Q: The target is an HTH merR-type domain-containing protein from unclassified Planctomycetaceae.

Target sequence: MPQEPLLTTEQLAEALKIPETLIRSFRDQGLLPPVAASPEADSSEPRYMRSEVVRSLRQHPEAMDAIRQAMRQS

Starting nanobody, numbered sequentially along the chain: QVQLQESGGGLVQAGGSLRLSCAASGSLFSLNNLGWYRQAPGKLRELVAAITSTGNTKYADSVKGRFTISRDNAKNTVYLQMNSLKAEDTAVYYCNAMSFGDDLLEEYWGQGTQVTVSS

Co-folded model of the target and the binder:
């Protein structure tokens, strides 16, 4: 099984097809998993495992509702 | 493809109870957020209650303590038990299901069932 890449909030937005502003809101609300330790990454941006983000957000009904609302604003 | 069908709506006197059911055709176990929304005439559709695949729930403040959401994955069904009904609960109630995963984001709605609470 290949090791999962670590993603910035911008890369998460592309991968999950939801707005980056919403991902940053989830982070500010404490709904994202812990930032993956990454001394090799640029220190300006926290990074996450996509699979852990999905698992964390799926446990929060308020996050799912916010995603649903974002889908409807297209 | 998932299709959702609500049932259990109708006319009830204030203080009464109703239980809404939403049956899903297809695989419900892959859906990780199930919920009930409602829309009264002239108002926006609002969340009433939601439940995740792990059993975490959220309720609108206006229904806390009176409504209970539950799911029965063996029957592909989500329920809303509504107790102590008030006139302001009158609305069309919609079942919602959402699948959110690594490469999947899909949402499904039922056609709605009318709940009318008379005083």
């Amino acid at each position: 099984m290949p090791q999962e890449p670590l993603l910035t909030t911008e890369q998460l937005a592309e991968a999950l097809k939801i707005p980056e502003t919403l991902i940053r809101s989830f982070r500010d609300q404490g709904l994202l998993p812990p930032v993956a330790a990454s001394p090799e990454a640029d220190s300006s941006e926290p990074r996450y495992m996509r699979s852990e983000v999905v698992r964390s957000l799926r446990q929060h009904p308020e996050a799912m509702d916010a995603i649903r609302q974002a889908m409807r604003q297209s | 493809q998932v299709q959702l069908q609500e049932s259990g709506g109708g006319l009830v006197q204030a203080g009464g109870s109703l239980r809404l059911s939403c049956a899903a055709s297809g695989s419900l176990f892959s859906l990780n957020n199930l919920g009930w929304y409602r829309q009264a005439p002239g108002k926006l559709r609002e969340l009433v209650a939601a439940i995740t695949s792990t059993g975490n729930t959220k309720y609108a403040d206006s229904v806390k303590g009176r409504f209970t959401i539950s799911r029965d994955n063996a029957k592909n069904t989500v329920y809303l038990q509504m107790n102590s009904l008030k006139a302001e609960d009158t609305a069309v109630y919609y079942c919602n299901a959402m699948s959110f995963g690594d490469d999947l984001l899909e949402e499904y709605w039922g056609q709605g069932t009318q709940v009318t609470v008379s005083s």

A: Every structure and binding change here is a computational prediction, not a laboratory measurement.

Q: Does the binder tolerate Asn33→Phe and Thr57→Phe without losing predicted affinity?

A: No, predicted affinity is lost, so the starting sequence remains the working design. In it, Asn33 in CDR1 rests against target Met64, and Thr57 in CDR2 grazes target Pro61. Two bulky rings may crowd this area, but the mutant has no reliable pose to confirm that.

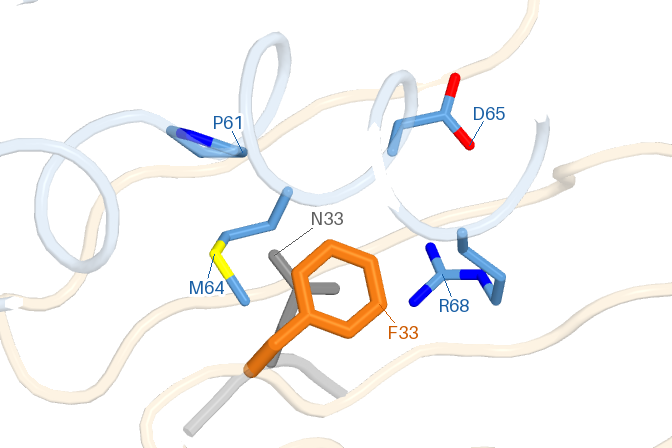
Asn33→Phe, with the old side chain gray, the new one orange, and target Pro61, Met64, Asp65 and Arg68 blue. These views use one predicted model apiece and draw its polar contacts as dashes; some don't hold up in repeat predictions, and the text doesn't count them.

Q: What happens to modelled binding with Ser53→Lys and Phe100→Tyr?

A: Modelled binding decreases. Ser53 in CDR2 has no steady partner, whereas Phe100 in CDR3 nestles among target Val54, Leu57, Arg58, Met64 and Ile67. A hydroxyl may suit that largely nonpolar patch poorly, though the mutant's placement is uncertain and the lysine could also matter.

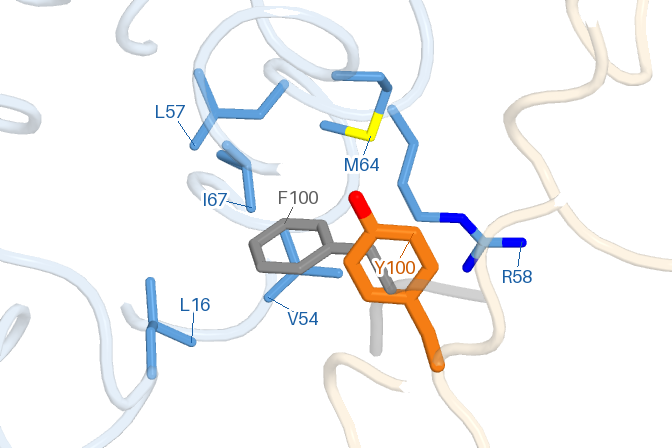
Phe100→Tyr, laid onto the earlier pose, with target Val54, Leu57, Met64 and Ile67.

Q: Are Asp102→Glu and Asp103→Val bad news for the binder?

A: Yes, bad news for predicted binding. Both CDR3 aspartates skim target Arg50, and Asp102 also brushes target Ala15, Ser51 and Val54. Removing a negative charge near the arginine might cost something, but the new contacts are unresolved.

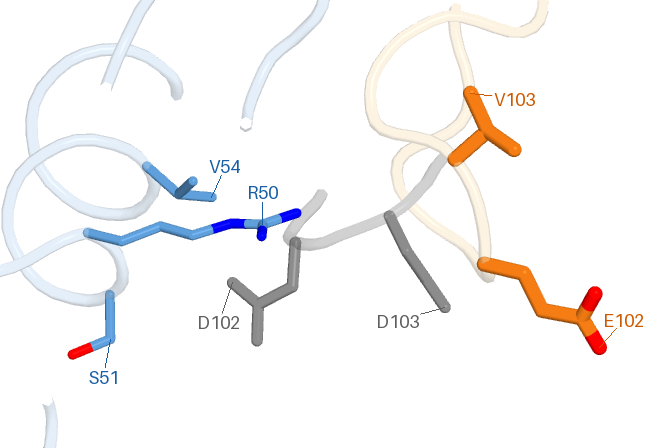
Asp102→Glu and Asp103→Val, laid onto the earlier pose, with target Arg50, Ser51 and Val54.

Q: Do Asn56→Ser and Asp102→Glu make this a weaker binder in the predictions?

A: Yes, it is predicted to be weaker. Asn56 in CDR2 hydrogen-bonds to the backbone of target Gln59, and serine may be too short to reach. With no dependable pose, and binder position 102 changing too, that remains a guess.

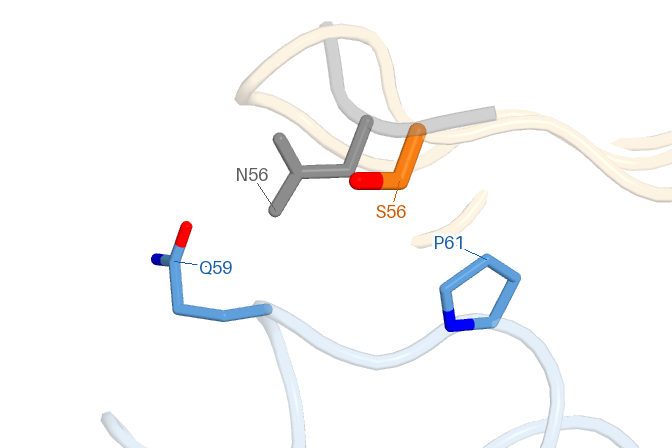
Asn56→Ser beside target Gln59 and Pro61.

Q: Do Gly101→Pro, Asp102→Ser and Asp103→Thr hurt?

A: Yes, computed binding suffers. This CDR3 stretch makes only glancing contact around target Leu16, Arg50 and Val54. Proline restricts the backbone and two negative charges disappear; either might matter, but the mutant cannot be placed reliably.

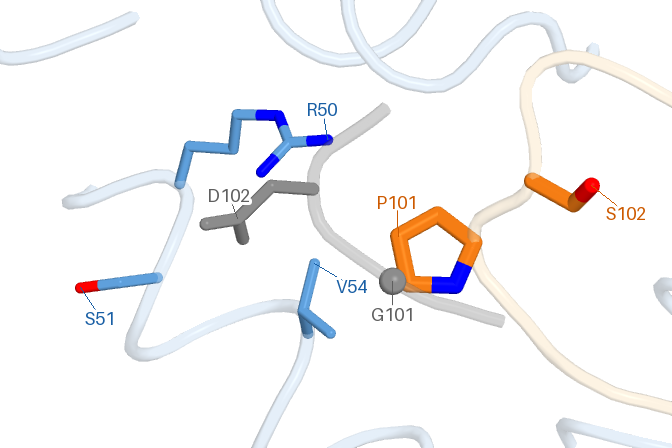
Gly101→Pro and Asp102→Ser near target Arg50, Ser51 and Val54.

Q: Does a mutant with Thr52→Gln, Thr57→Asp and Gly101→Ala retain less predicted affinity than the working design?

A: Yes, it is expected to retain less. Thr52 in CDR2 lies against target Gln59 and Pro61, while binder Thr57 and Gly101 hardly reach the target. Glutamine may fit less well than compact threonine, although no trustworthy pose shows this.

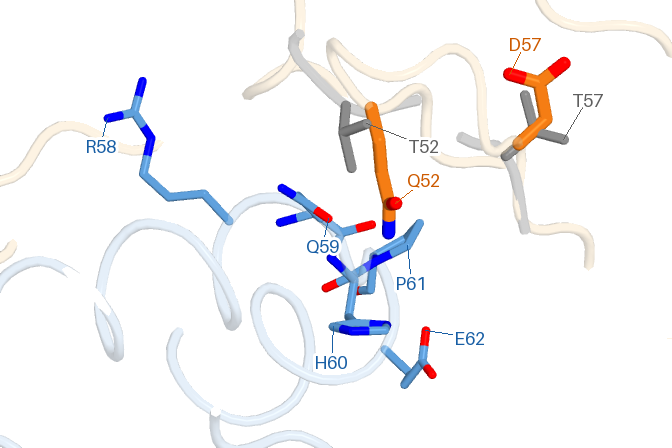
Thr52→Gln and Thr57→Asp, laid onto the earlier pose, with target Gln59, Pro61 and Glu62.

Q: Are Asn32→Arg and Leu105→Ile tolerated?

A: No, modelled affinity drops, and the working design is still the original. Asn32 in CDR1 has no stable contact; Leu105 in CDR3 leans on target Ile67 and Met71. The mutant's arrangement is uncertain, so contacts don't explain the loss.

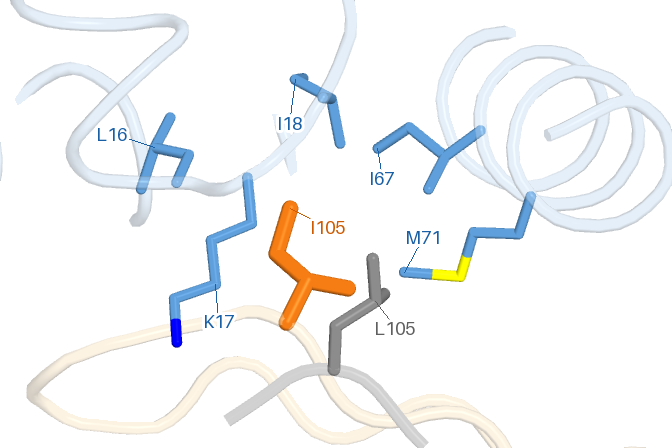
Leu105→Ile near target Ile67 and Met71.

Q: If I introduce Lys58→Leu and Met98→Phe, what happens?

A: Predicted binding increases, and this becomes the working design. Leu58 in CDR2 keeps lysine's contacts with target Pro61 and Glu62. In CDR3, Met98 touches target Met64 and Arg68; Phe98 also reaches target Ile67 and Met71, while binder Leu105 loses its Ile67 contact. The ring plausibly covers this nonpolar helix face better, but neither edit is tested alone.

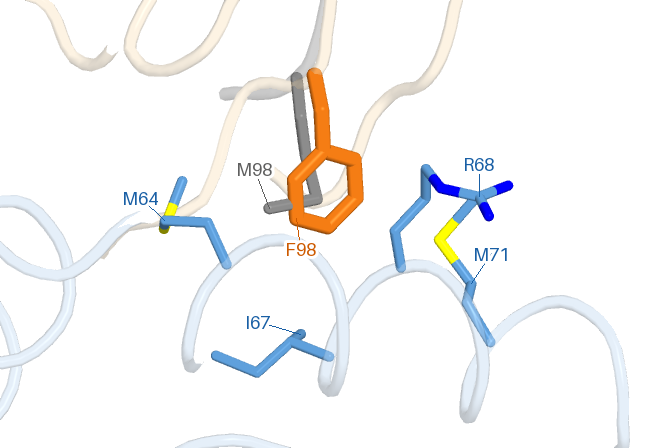
Met98→Phe against target Met64, Ile67, Arg68 and Met71.

Q: Would Phe98→Gln, Phe100→Ile and Asp102→Trp be bad news?

A: Yes, very bad news for computed binding. The binder's two phenylalanines cover a hydrophobic surface including target Leu57, Met64 and Ile67, while Asp102 just brushes target Arg50. Replacing both rings probably strips away important packing, though no convincing pose emerges.

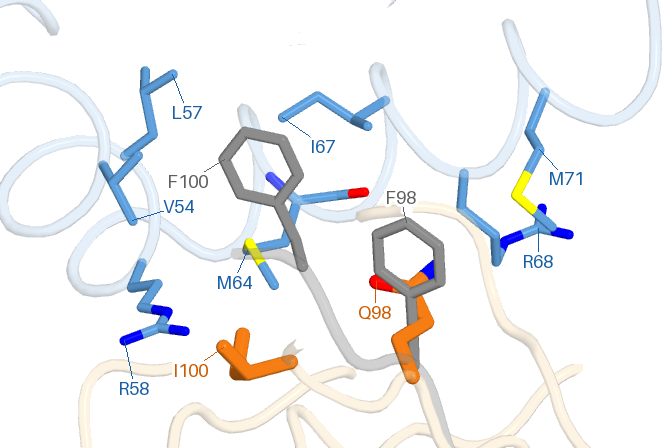
Phe100→Ile and Phe98→Gln, laid onto the earlier pose, with target Leu57, Met64, Ile67 and Arg68.

Q: Is the binder expected to be weaker with Thr57→Ser, Leu58→Gln and Phe98→Tyr?

A: Yes, far weaker in the prediction. Binder Thr57 grazes target Pro61, Leu58 meets target Pro61 and Glu62, and Phe98 covers the helix around target Ile67. Added polarity may disfavor these contacts, but where the new side chains sit is unclear.

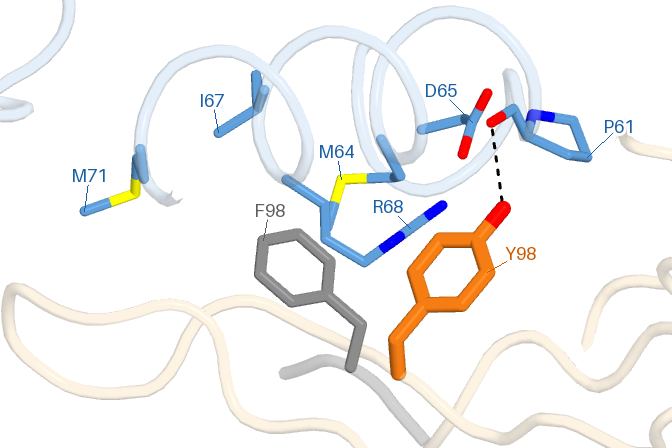
Phe98→Tyr with target Met64, Ile67, Arg68 and Met71.

Q: Before I order Leu58→Ala, Asp102→Glu and Glu107→Asp, do they hurt?

A: Yes, modelled binding suffers. Ala58 keeps target Pro61 but loses target Glu62. In CDR3, Asp107 still touches target Arg68 but lacks glutamate's salt bridge, and binder Phe98 loses target Met71.

There are gains: Glu102 settles against target Arg50, binder Tyr37 and Leu47 against target Asp65, and binder Thr54 hydrogen-bonds to target Gln59. Apparently they don't compensate, and the edits are dropped.

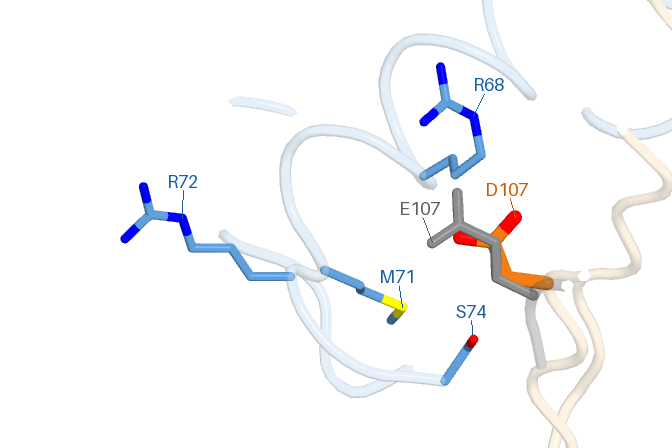
Glu107→Asp near target Arg68, Met71 and Arg72.

Q: With Asn33→Thr and Ser99→Tyr, is less predicted affinity retained?

A: No, this mutant is predicted to hold more, and both edits join the working design. Thr33 contacts target Met64, as asparagine does. Ser99 in CDR3 has no steady partner, whereas the longer Tyr99 hydrogen-bonds to target Arg58. That bond may help, though threonine could contribute too.

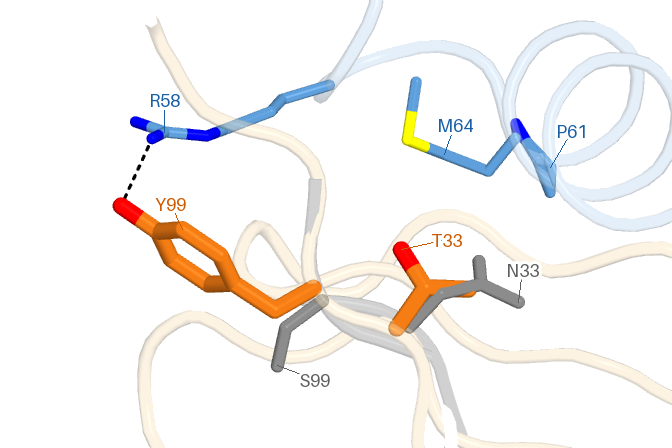
Asn33→Thr and Ser99→Tyr with target Arg58, Pro61 and Met64.

Q: Are Phe100→Leu, Asp102→Leu and Leu105→Ile tolerated?

A: Yes, and computed affinity even improves, so all three are carried forward. Leu100 keeps target Leu57, Met64 and the backbone hydrogen bond to target Arg58, but gives up target Leu16, Val54 and Ile67. Asp102, which by now has a salt bridge and backbone hydrogen bond to target Arg50, becomes a leucine lying against target Arg50, Ser51 and Val54.

Ile105 keeps target Met71, which binder Phe98 and Glu107 no longer touch. Perhaps the two leucines share the nonpolar surface more comfortably, but the credit cannot be divided.

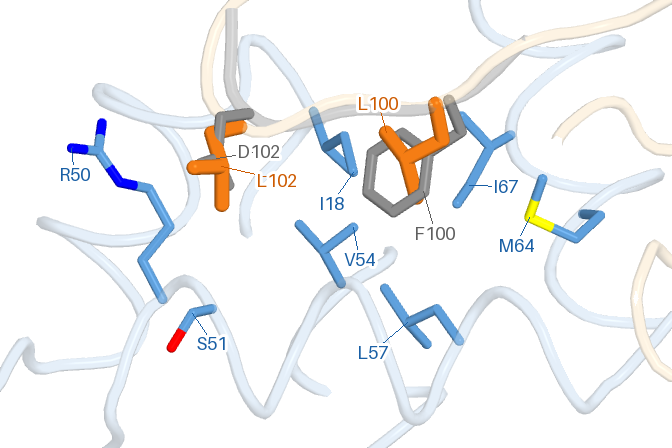
Phe100→Leu and Asp102→Leu with target Arg50, Ser51, Val54, Leu57 and Met64.

Q: What do Thr33→Val, Leu100→Tyr and Leu102→Glu do?

A: Predicted binding decreases sharply. Val33 still meets target Met64. Tyr100 hydrogen-bonds to the backbone of target Leu16 and touches target Val54, Met64 and Ile67, but loses target Leu57 and the bond to Arg58. Binder Thr52 also loses that arginine. Glu102 keeps target Ser51 and Val54, trading packing against target Arg50 for a backbone hydrogen bond. Polar groups may shift the loop unfavorably.

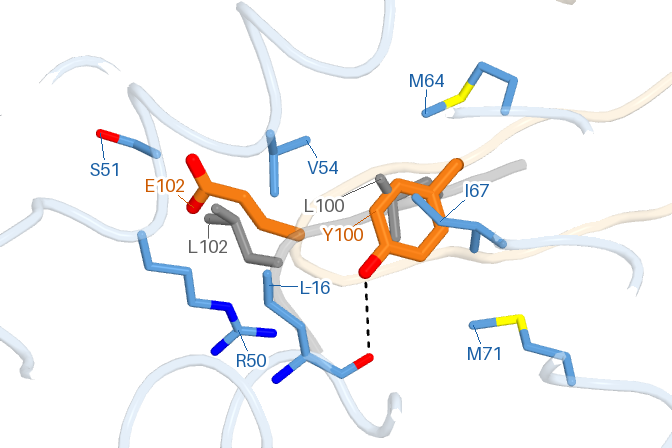
Leu100→Tyr and Leu102→Glu with target Leu16, Arg50, Val54 and Met64.

Q: Are Thr52→Phe, Thr54→Gln and Glu107→Asp bad news?

A: Yes, modelled binding is much worse. Phe52 keeps target Pro61 but exchanges target Arg58 for Met64. Gln54 in CDR2 presses on target Gln59, which threonine only grazes, and Asp107 keeps the salt bridge to target Arg68 without the packing.

Binder Leu31 gains a backbone hydrogen bond to target Arg58, but binder Thr33, Leu58 and Tyr99 lose their links to target Met64, Glu62 and Arg58, respectively. The extra bulk may be displacing the binder.

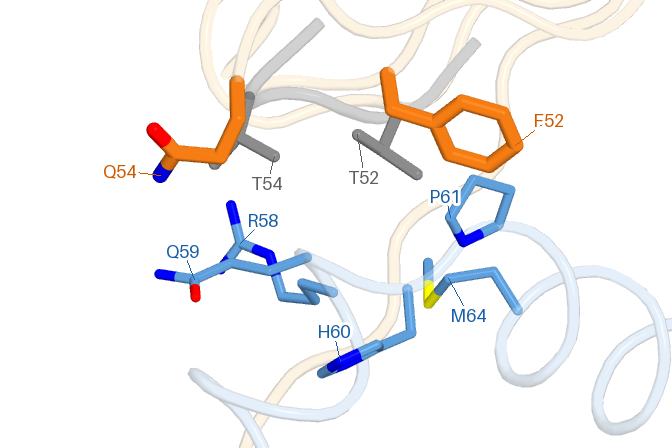
Thr52→Phe and Thr54→Gln with target Arg58, Gln59, Pro61 and Met64.

Q: Do Thr52→Ile, Asn56→Arg and Leu102→Gly weaken predicted binding?

A: Yes, a far weaker binder is predicted. Ile52 keeps target Pro61 but moves from target Arg58 to Gln59. Arg56 preserves asparagine's contacts with target Gln59 and Pro61. Gly102 makes a backbone hydrogen bond to target Arg50 but loses all of leucine's packing, which may be part of the cost.

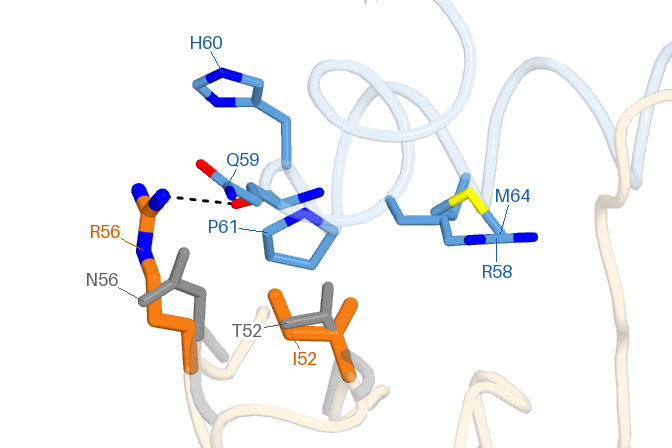
Thr52→Ile and Asn56→Arg with target Arg58, Gln59 and Pro61.

Q: Does pairing Thr52→Ile with Glu107→Gln hurt?

A: Yes, computed binding suffers greatly. Ile52 again trades target Arg58 for Gln59. Neutral Gln107 touches and hydrogen-bonds to target Arg68 but cannot form the salt bridge. Binder Asn56 and Tyr99 also lose their hydrogen bonds to target Gln59 and Arg58. The missing charge, a disturbed CDR2, or both could be responsible.

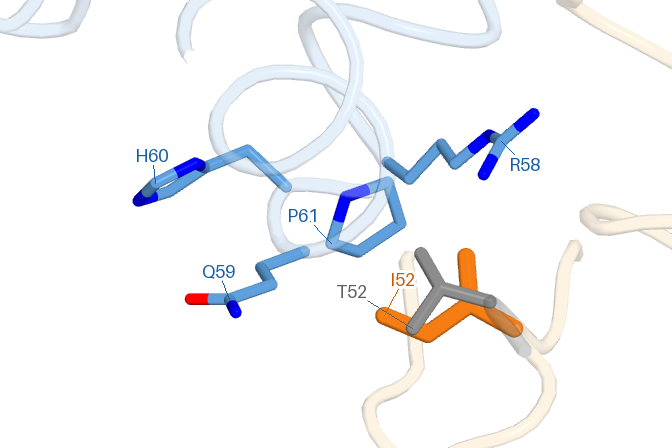
Thr52→Ile beside target Arg58, Gln59, His60 and Pro61.

Q: Which design comes out best overall?

A: The one carrying Asn33→Thr, Lys58→Leu, Met98→Phe, Ser99→Tyr, Phe100→Leu, Asp102→Leu and Leu105→Ile. It is predicted to bind far better than the start, with a confidently modelled interface.

Its sequence: QVQLQESGGGLVQAGGSLRLSCAASGSLFSLNTLGWYRQAPGKLRELVAAITSTGNTLYADSVKGRFTISRDNAKNTVYLQMNSLKAEDTAVYYCNAFYLGLDLIEEYWGQGTQVTVSS

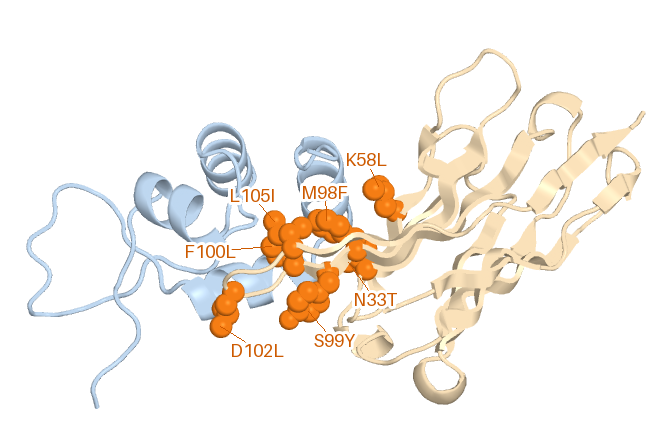
The final complex, with the target pale blue, the binder pale orange and side chains that differ from the start as orange spheres.

Q: What does this target want from a binder?

A: The predictions favor a hydrophobic CDR3 against the target's helices: Phe98 over target Met64, Ile67 and Arg68, Leu100 at target Leu57 and Met64, Leu102 near target Val54, and Ile105 at target Met71. Alongside, they favor compact threonines at binder positions 33 and 52, and Leu58 against target Pro61 and Glu62.

Polar contacts surround this core. Binder Asn56 bonds to the backbone of target Gln59, Tyr99 to target Arg58, and framework Tyr37 to target Asp65 and Arg68. That last arginine also meets binder Trp109 and forms a salt bridge with binder Glu107, where a long acidic side chain appears preferable.

The predictions disfavor mutants with more polar residues at binder positions 98 or 100, larger ones at 52, or a shortened or neutral 107. Since every mutant combines edits, these preferences are inferences about individual positions.